The binder covers a largely β-stranded surface of a RidA family protein from Pseudomonadota, where exposed strand edges flank a mix of aromatic and charged side chains. It is a 94-residue minibinder. All structures here are computed, and the binding outcomes derived from them are predictions rather than measurements.

Target sequence: MDQTLYLSGQVGLIPGTQKLIPGGIAEETRQTMDNIRQVLSAYSYELNDVVKCTVFLNDMKDFPAFNEAYKRYFQSGHLPARSTVGVSGLAMNAKVEVECFAAK

Starting binder sequence: DEELLRALDNFEDALSGLGMSSPEMARLMRALTRLYIHAYAREHGQKVIGPLPVPTRNSIEAMLAKAERMAEKYPELAEAYRELRKEVEEYLSQ

The predicted pose of the binder on its target:
């Protein structure tokens, strides 16, 4: 089915809870990306189908640590388009929110 | 919509490149991204699955006004804004 799947922004909530994973920006990034992968899988999509992500960081100083964790979820040379901007007041006081869409 | 998608990408890249944090920039980025997704689906003849807000003429014009104010404040955005304005106005004329 060739459709565009919009994912509302995800934060690093522990699955099945309303609690952010502890451990800081690297742990929140990994949990956020795992949550995205789980939603994709529920629609029979995978990370390779992601076309673009928009990243919101509570503190732009976290960008290097965010990026290290984030890029490990994609194959080298196949990173989706990405825009990143800082914003205070993310849901649940998250350090990062990632909003992606996929298409196949 | 190919030119619009490129113009949106270019402006988003320029905006991201400022490396700044503000609620205004974040709201603009969300609006740009959502128009991008809508235009992408249309360019590819696809329906959108998920709770994507449907862009209206008023919401697109509001987004463009925010982009204009940002480009007046940050000269680094000026060229990308001009391209975005051109392509958005063309898109709205359809």
């Amino acid at each position: 089915m060739d459709q565009t799947l919009y994912l509302s922004g995800q934060v690093g909530l522990i699955p099945g809870t309303q609690k952010l994973i502890p451990g800081g920006i690297a742990e929140e990034t990994r949990q956020t990306m795992d949550n995205i992968r789980q939603v994709l899988s529920a629609y029979s999509y995978e990370l390779n189908d992601v076309v673009k992500c928009t990243v919101f960081l509570n503190d732009m100083k976290d960008f290097p640590a965010f990026n290290e964790a984030y890029k490990r979820y994609f194959q080298s040379g196949h990173l989706p388009a990405r825009s990143t901007v800082g914003v205070s007041g993310l849901a649940m006081n998250a350090k990062v929110e990632v909003e992606c869409f996929a298409a196949k | 919509d190919e030119e619009l998608l490129r113009a949106l990408d270019n402006f988003e890249d320029a905006l991201s490149g400022l490396g700044m944090s503000s609620p205004e920039m974040a709201r603009l980025m969300r609006a740009l991204t959502r128009l991008y997704i809508h235009a992408y689906a249309r360019e590819h003849g696809q329906k959108v699955i998920g709770p994507l807000p449907v862009p209206t003429r008023n919401s697109i014009e509001a987004m463009l006004a925010k982009a204009e104010r940002m480009a007046e404040k940050y000269p680094e955005l000026a060229e990308a804004y001009r391209e975005l304005r051109k392509e958005v106005e063309e898109y709205l004329s359809q």

The binder's second helix lies across the target's Phe56, Thr54 and Phe101, and its first helix faces the target's Lys52 and Ser83. Its first strand pairs with the target's Gly86, and its second with the target's Thr4 and Tyr6. Each step makes substitutions in the template, the best binder so far, and is compared with it.

## Step 1: L52P

Predicted binding with L52P is much worse, and the template is unchanged. Binder Leu52, in the loop after the second strand, rests against the target's Tyr6. Proline does so too, but binder Ala41 loses contact with the target's Thr4. That small difference hardly explains the drop; proline's constrained backbone may suit the loop poorly.

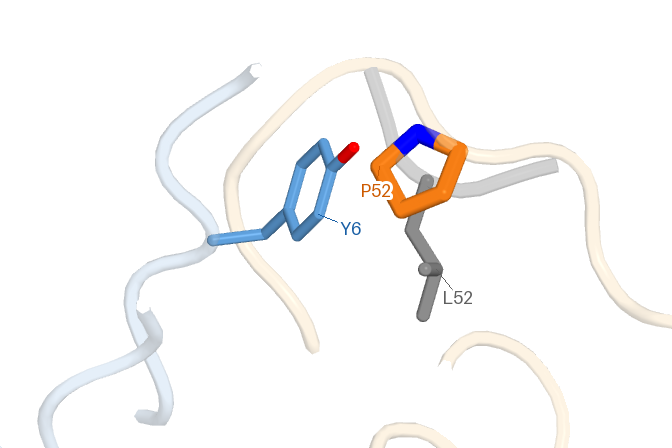
L52P beside the target's Tyr6, with the old side chain in gray, the new one in orange and target residues in blue. Here and below, any dashes link polar atoms that lie close in one sampled model; some don't hold up in repeat predictions, and the text doesn't count them.

## Step 2: I37Y

The computed verdict on I37Y is reduced binding, so isoleucine stays. In the binder's second helix, Ile37 lies against the target's Tyr6 and Phe101. Tyrosine also reaches the target's Lys52 and Glu99 and hydrogen-bonds to its Thr54. However, binder Met29, Tyr36 and Ala41 each give up a contact, suggesting that the large ring displaces its neighbors.

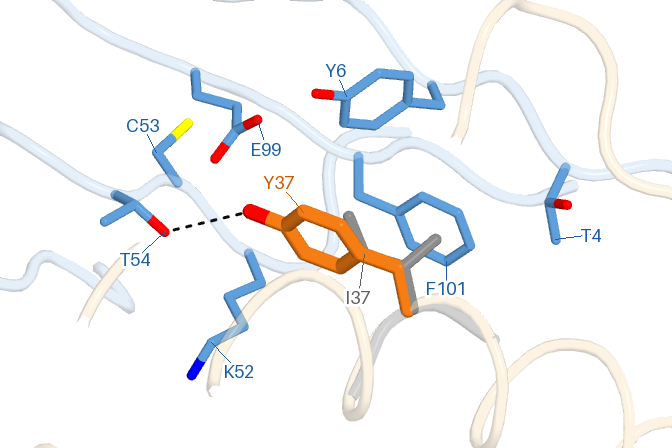
I37Y among target residues including Tyr6, Lys52, Thr54, Glu99 and Phe101.

## Step 3: M25A

When M25A is applied, the hold on the target is expected to strengthen, and this design becomes the template. Position 25, early in the second helix, only grazes the target's Val85 with either side chain. Binder Ser16 settles against the target's Ser83, while binder Met29 leaves the target's Thr54 and Phe56. Removing bulk may let the helices seat differently, but the contacts offer no clear cause.

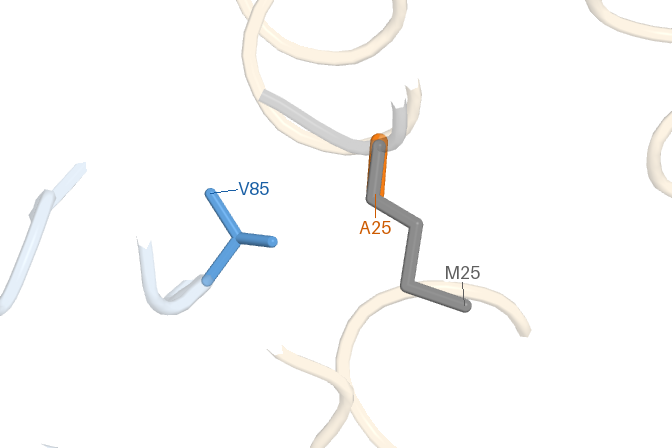
M25A next to the target's Val85.

## Step 4: A41I + K47L

Should A41I + K47L be adopted, the target is predicted to be held far more weakly, so neither is kept. Binder residue 41 still touches the target's Thr4, and residue 47 keeps its backbone hydrogen bond there. Elsewhere, binder Gln46 loses its bond to the target's Lys104 backbone, and binder Ser16 and Pro51 lose packing. Isoleucine may crowd the helix end, though the two effects cannot be separated.

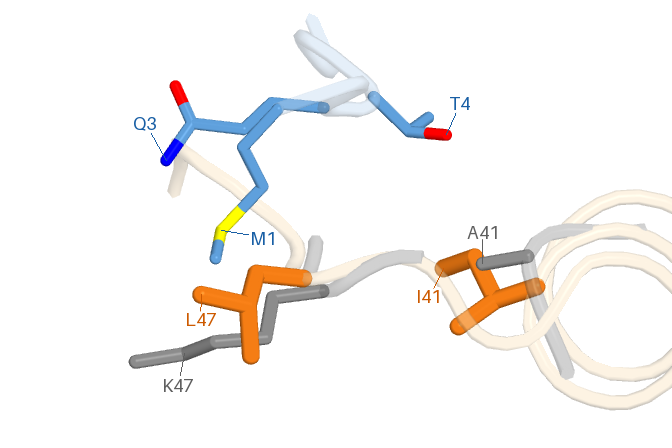
A41I + K47L near the target's Met1, Gln3 and Thr4.

## Step 5: E12S + P23D

Where E12S + P23D is made, modelled affinity climbs, and both substitutions enter the template. Serine in the first helix gives up the glutamate's salt bridge to the target's Lys52 and hydrogen bond to its Ser83. At the start of the second helix, a proline that merely brushed the target's Val87 becomes an aspartate bonded to the backbone and side chain of the target's Ser88. These bonds plausibly outweigh the losses, but neither substitution is tested alone.

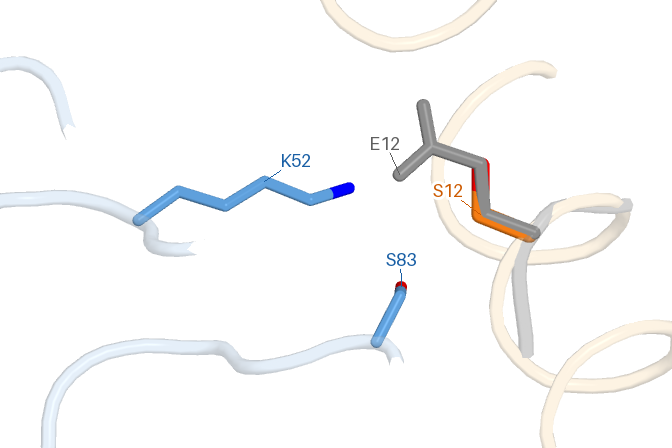
E12S facing the target's Lys52 and Ser83.

## Step 6: T33V + Q46K

Against the template, T33V + Q46K is predicted to bind less well and is dropped. Valine, in the middle of the second helix, touches the target's Thr54 but lacks the hydroxyl that bonded to it. Binder Gln46, in a loop, hydrogen-bonds to the target's Thr4 and Lys104 and packs against its Asp2 and Gln3; lysine only skims Asp2. Either loss of polar contacts could be responsible.

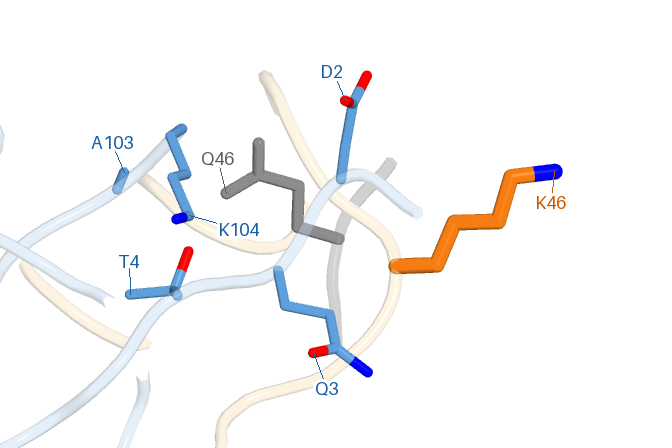
Q46K with the target's Asp2, Gln3, Thr4, Ala103 and Lys104.

## Step 7: T33I + Y40M

Predicted binding with T33I + Y40M worsens, and the pair is set aside. Isoleucine trades the hydrogen bond to the target's Thr54 for packing on its Lys52 and Phe101. Late in the same helix, binder Tyr40 spans the target's Val51, Phe101 and Ala103, whereas methionine reaches Thr4 and Phe101. The new nonpolar contacts apparently do not make up for the hydroxyl, the ring, or both.

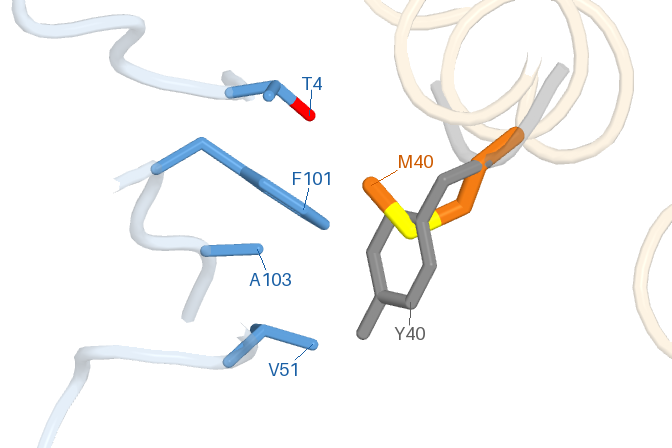
Y40M with the target's Thr4, Val51, Phe101 and Ala103.

## Step 8: D13L

The computed verdict on D13L is essentially unchanged binding, and the template keeps aspartate. Both side chains sit on the first helix, at the fringe of the target's Arg82 and Ser83. With so little contact, charge here seems to matter little.

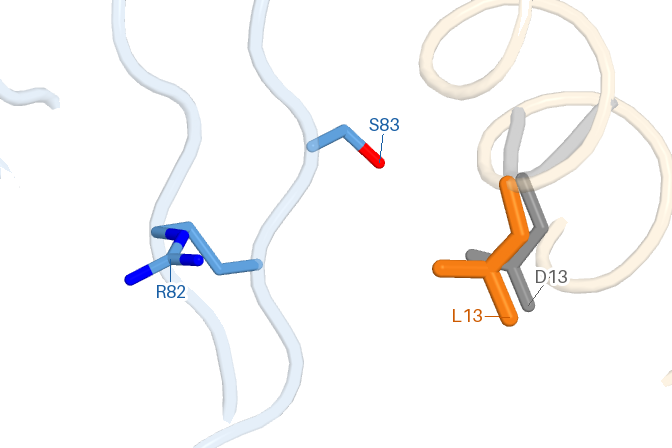
D13L near the target's Arg82 and Ser83.

## Step 9: A26V + I49L

When A26V + I49L is applied, the interaction is expected to weaken, so the template stands. In the second helix, valine adds the target's Val87 to alanine's contact with Phe56. Nearby, binder Ser22 and Asp23 lose backbone-directed bonds to the target's Gly86 and Ser88, perhaps through crowding. In the second strand, leucine preserves the backbone pairing but misses the target's Gln3, which may also contribute.

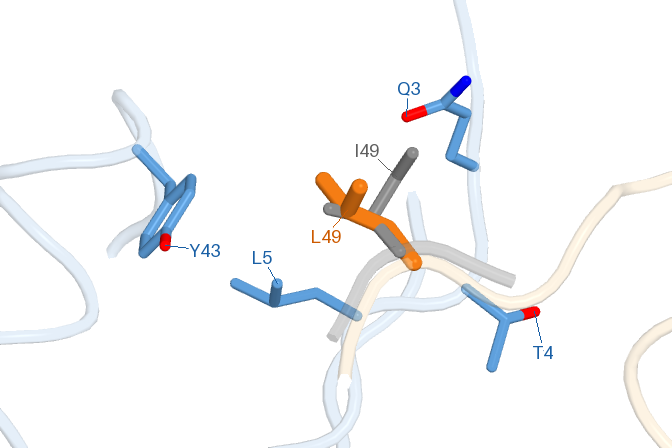
I49L with the target's Gln3, Thr4, Leu5 and Tyr43.

## Step 10: I49F + G50A

Should I49F + G50A be adopted, the modelled grip on the target loosens; neither is retained. Phenylalanine reproduces isoleucine's packing on the target's Gln3, Leu5 and Tyr43, along with its backbone bonds. In the following loop, alanine meets the target's Tyr6 more fully than glycine does, while binder Pro51 leaves that ring. The contacts leave the decline unexplained, although the loop may need glycine's flexibility.

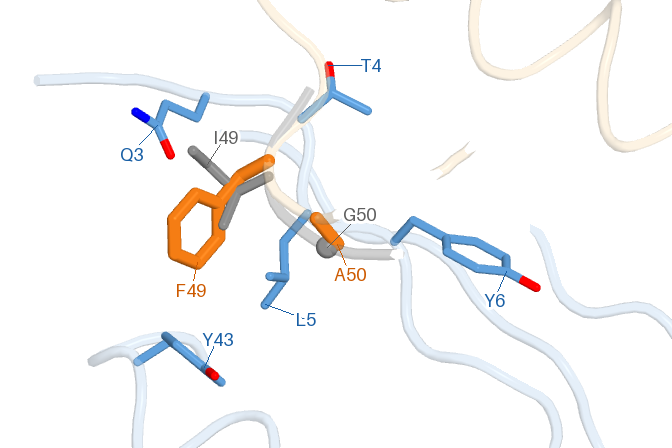
I49F + G50A along the target's Gln3 to Tyr6, with Tyr43 nearby.

## Step 11: Y40F

Where Y40F is made, predicted affinity is preserved, and tyrosine remains in the template. Phenylalanine covers the same Val51, Phe101 and Ala103 patch of the target. The ring therefore appears to do the work, with the hydroxyl dispensable.

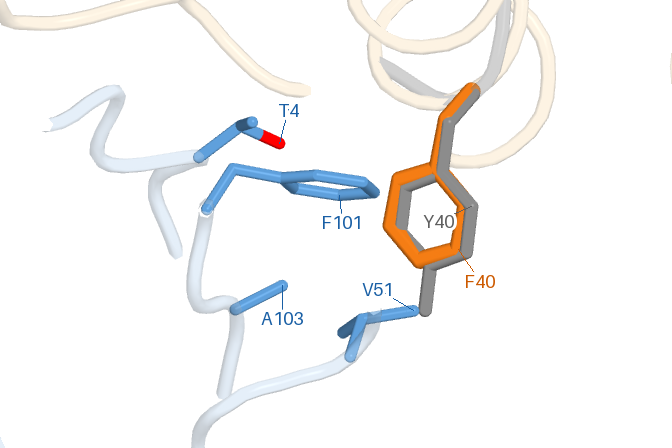
Y40F with the target's Thr4, Val51, Phe101 and Ala103.

## Step 12: S22A + R30H

Compared with the template, S22A + R30H is computed to bind worse and is discarded. Residue 22, in the first strand, keeps its backbone bond to the target's Gly86. In the second helix, histidine still lies against the target's Phe56 but loses arginine's salt bridge to its Glu97. Histidine is shorter and mostly uncharged, making this the likelier, though not isolated, cause.

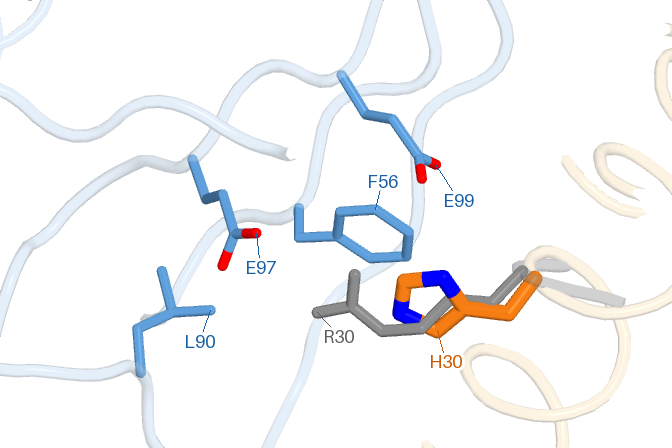
R30H with the target's Phe56, Leu90, Glu97 and Glu99.

## Step 13: Y40Q + L52F

Predicted binding with Y40Q + L52F declines, leaving the template as it is. Glutamine all but vacates the nonpolar patch that tyrosine covers, just reaching the target's Phe101. Phenylalanine at 52 stays on the target's Tyr6, joined by binder Pro53. The result fits a need for a ring at position 40, but position 52 may share the blame.

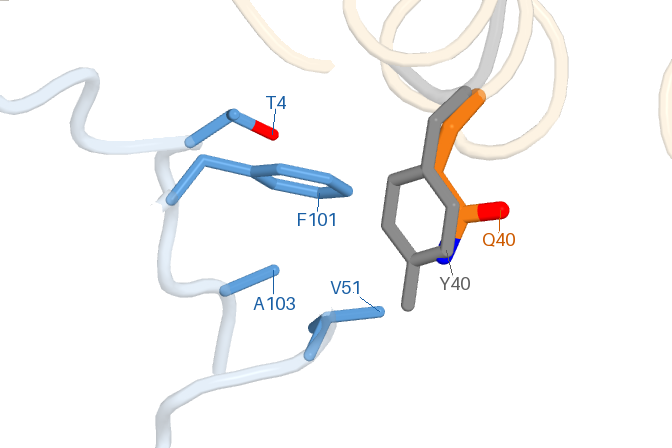
Y40Q with the target's Thr4, Val51, Phe101 and Ala103.

## Step 14: Y36F + K47Q

The computed verdict on Y36F + K47Q is no real change, and the pair is not carried forward. The ring at 36, in the second helix, still packs on the target's Lys52 and Phe101. Residue 47 bonds to the target's Thr4 through its backbone, which glutamine supplies as readily as lysine.

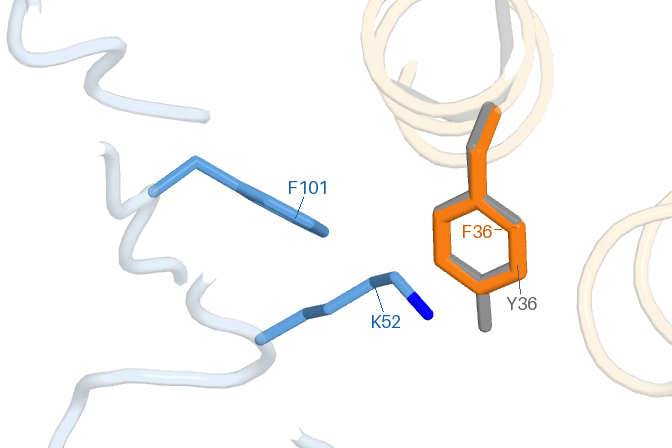
Y36F against the target's Lys52 and Phe101.

## Step 15: P51K

When P51K is applied, binding is expected to persist about unchanged, and proline stays. Binder Pro51 rests on the target's Tyr6, which lysine scarcely meets. This loop contact seems expendable, perhaps because binder Ile37 and Leu52 also cover that ring.

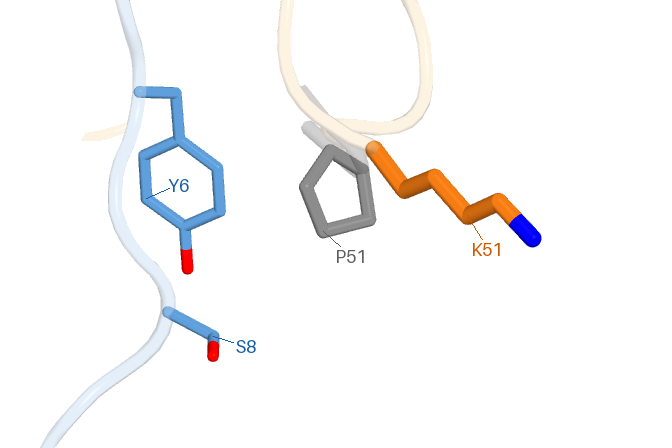
P51K near the target's Tyr6 and Ser8.

## Step 16: A26D

Should A26D be adopted, the target is predicted to be held more weakly, so alanine is retained. Aspartate touches the target's Val87 as well as Phe56, and binder Met29 gains contacts with the target's Thr54 and Val85. Despite these additions, a larger, charged group probably fits poorly against this nonpolar spot.

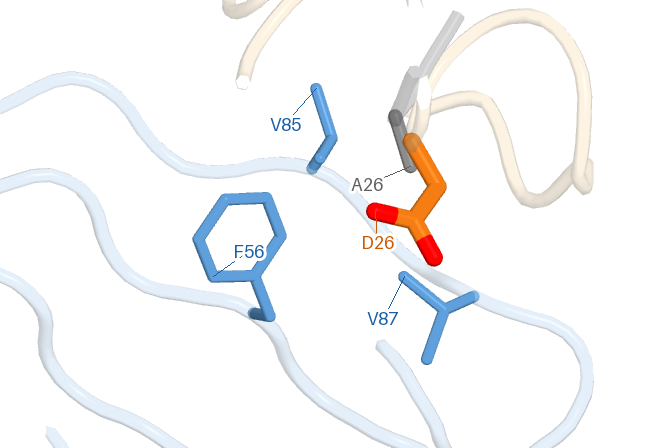
A26D with the target's Phe56, Val85 and Val87.

## Step 17: R34E + G50S

Where R34E + G50S is made, modelled affinity slips, and both are rejected. In the second helix, glutamate forfeits arginine's salt bridge to the target's Glu99 and finds no lasting partner, as expected for like charges. Serine at 50 packs on the target's Tyr6 and bonds to its backbone, but binder Pro51 loses that ring and binder Gln46 loses a bond to the target's Thr4 backbone. Either substitution could account for the outcome.

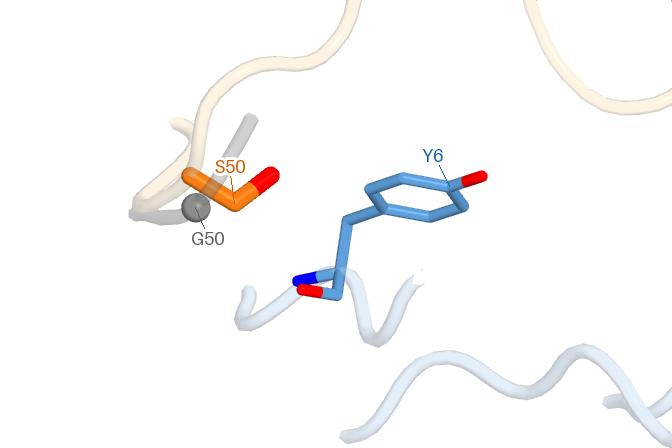
G50S beside the target's Tyr6.

## Step 18: D9L + I37V

Relative to the template, D9L + I37V is predicted to bind better and takes its place. In the first helix, leucine replaces a salt bridge to the target's Lys52 with packing, presumably along the lysine's hydrocarbon stem. Valine keeps isoleucine's contacts with the target's Tyr6 and Phe101 using less bulk. Either may improve the fit, and the credit cannot be divided.

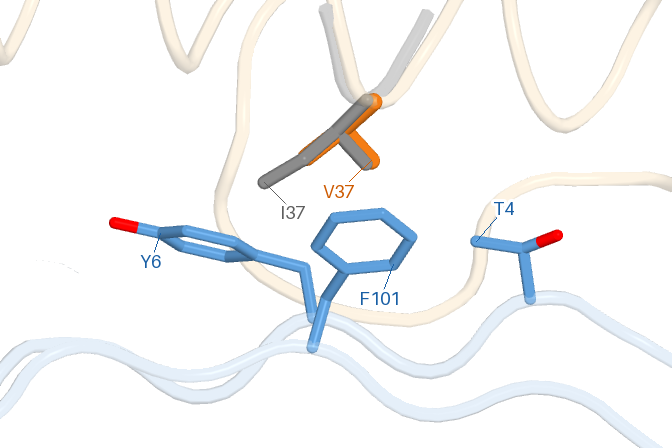
I37V with the target's Thr4, Tyr6 and Phe101.

## Step 19: A26P + V37A

Predicted binding with A26P + V37A is much worse, and neither is kept. Proline extends from the target's Phe56 to its Val85 and Val87, while binder Asp23 loses its bond to the target's Ser88 backbone. Alanine at 37 still touches the target's Phe101 but no longer reaches Tyr6. Crowding at one site and a gap at the other may both contribute.

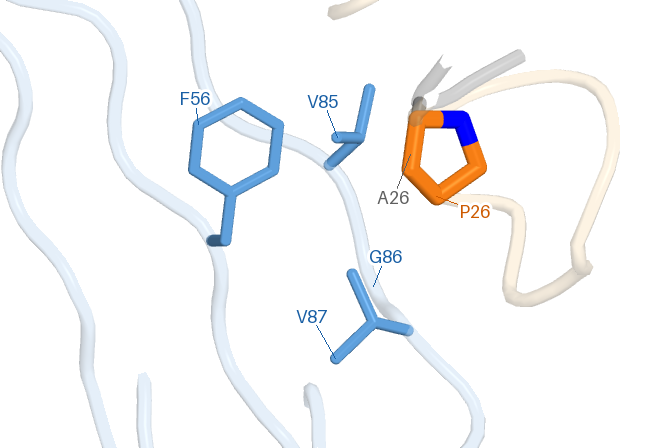
A26P with the target's Phe56, Val85, Gly86 and Val87.

## What the predictions favor

The best design is the template from step 18, carrying D9L + E12S + P23D + M25A + I37V. It is predicted to bind far better than the starting design, with a confidently modelled interface.

Final binder sequence: DEELLRALLNFSDALSGLGMSSDEAARLMRALTRLYVHAYAREHGQKVIGPLPVPTRNSIEAMLAKAERMAEKYPELAEAYRELRKEVEEYLSQ

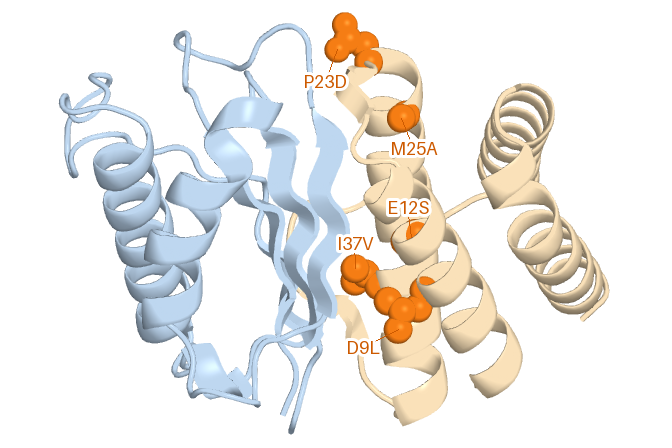
The final complex, with the target in pale blue, the binder in pale orange and side chains that differ from the start as orange spheres.

The predictions favor backbone pairing at both ends of this surface: binder residues 20 and 22 with the target's Gly86, and 47 and 49 with its Thr4 and Tyr6. Between them, the second helix carries the side-chain packing. Favored designs have alanine at 26 against the target's Phe56, a medium branched residue at 37 against its Tyr6 and Phe101, and aromatic rings at 36 and 40 around Phe101. A small residue is preferred at 25.

The favored polar contacts join binder Asp23 to the target's Ser88, binder Arg30 to its Glu97, binder Thr33 to its Thr54, and binder Gln46 to its Thr4 and Lys104, although this evidence comes from paired substitutions. Salt bridges to the target's Lys52 appear unnecessary, and binder positions 13 and 51 tolerate the changes tried.

The predictions argue most directly against proline at binder position 52, tyrosine at 37 and aspartate at 26. Less certainly, they disfavor enlarging Ala26 in other ways, enlarging Ala41, shrinking residue 37 to alanine, replacing Ile49 or Gly50, and placing an acid at 34 opposite the target's Glu99.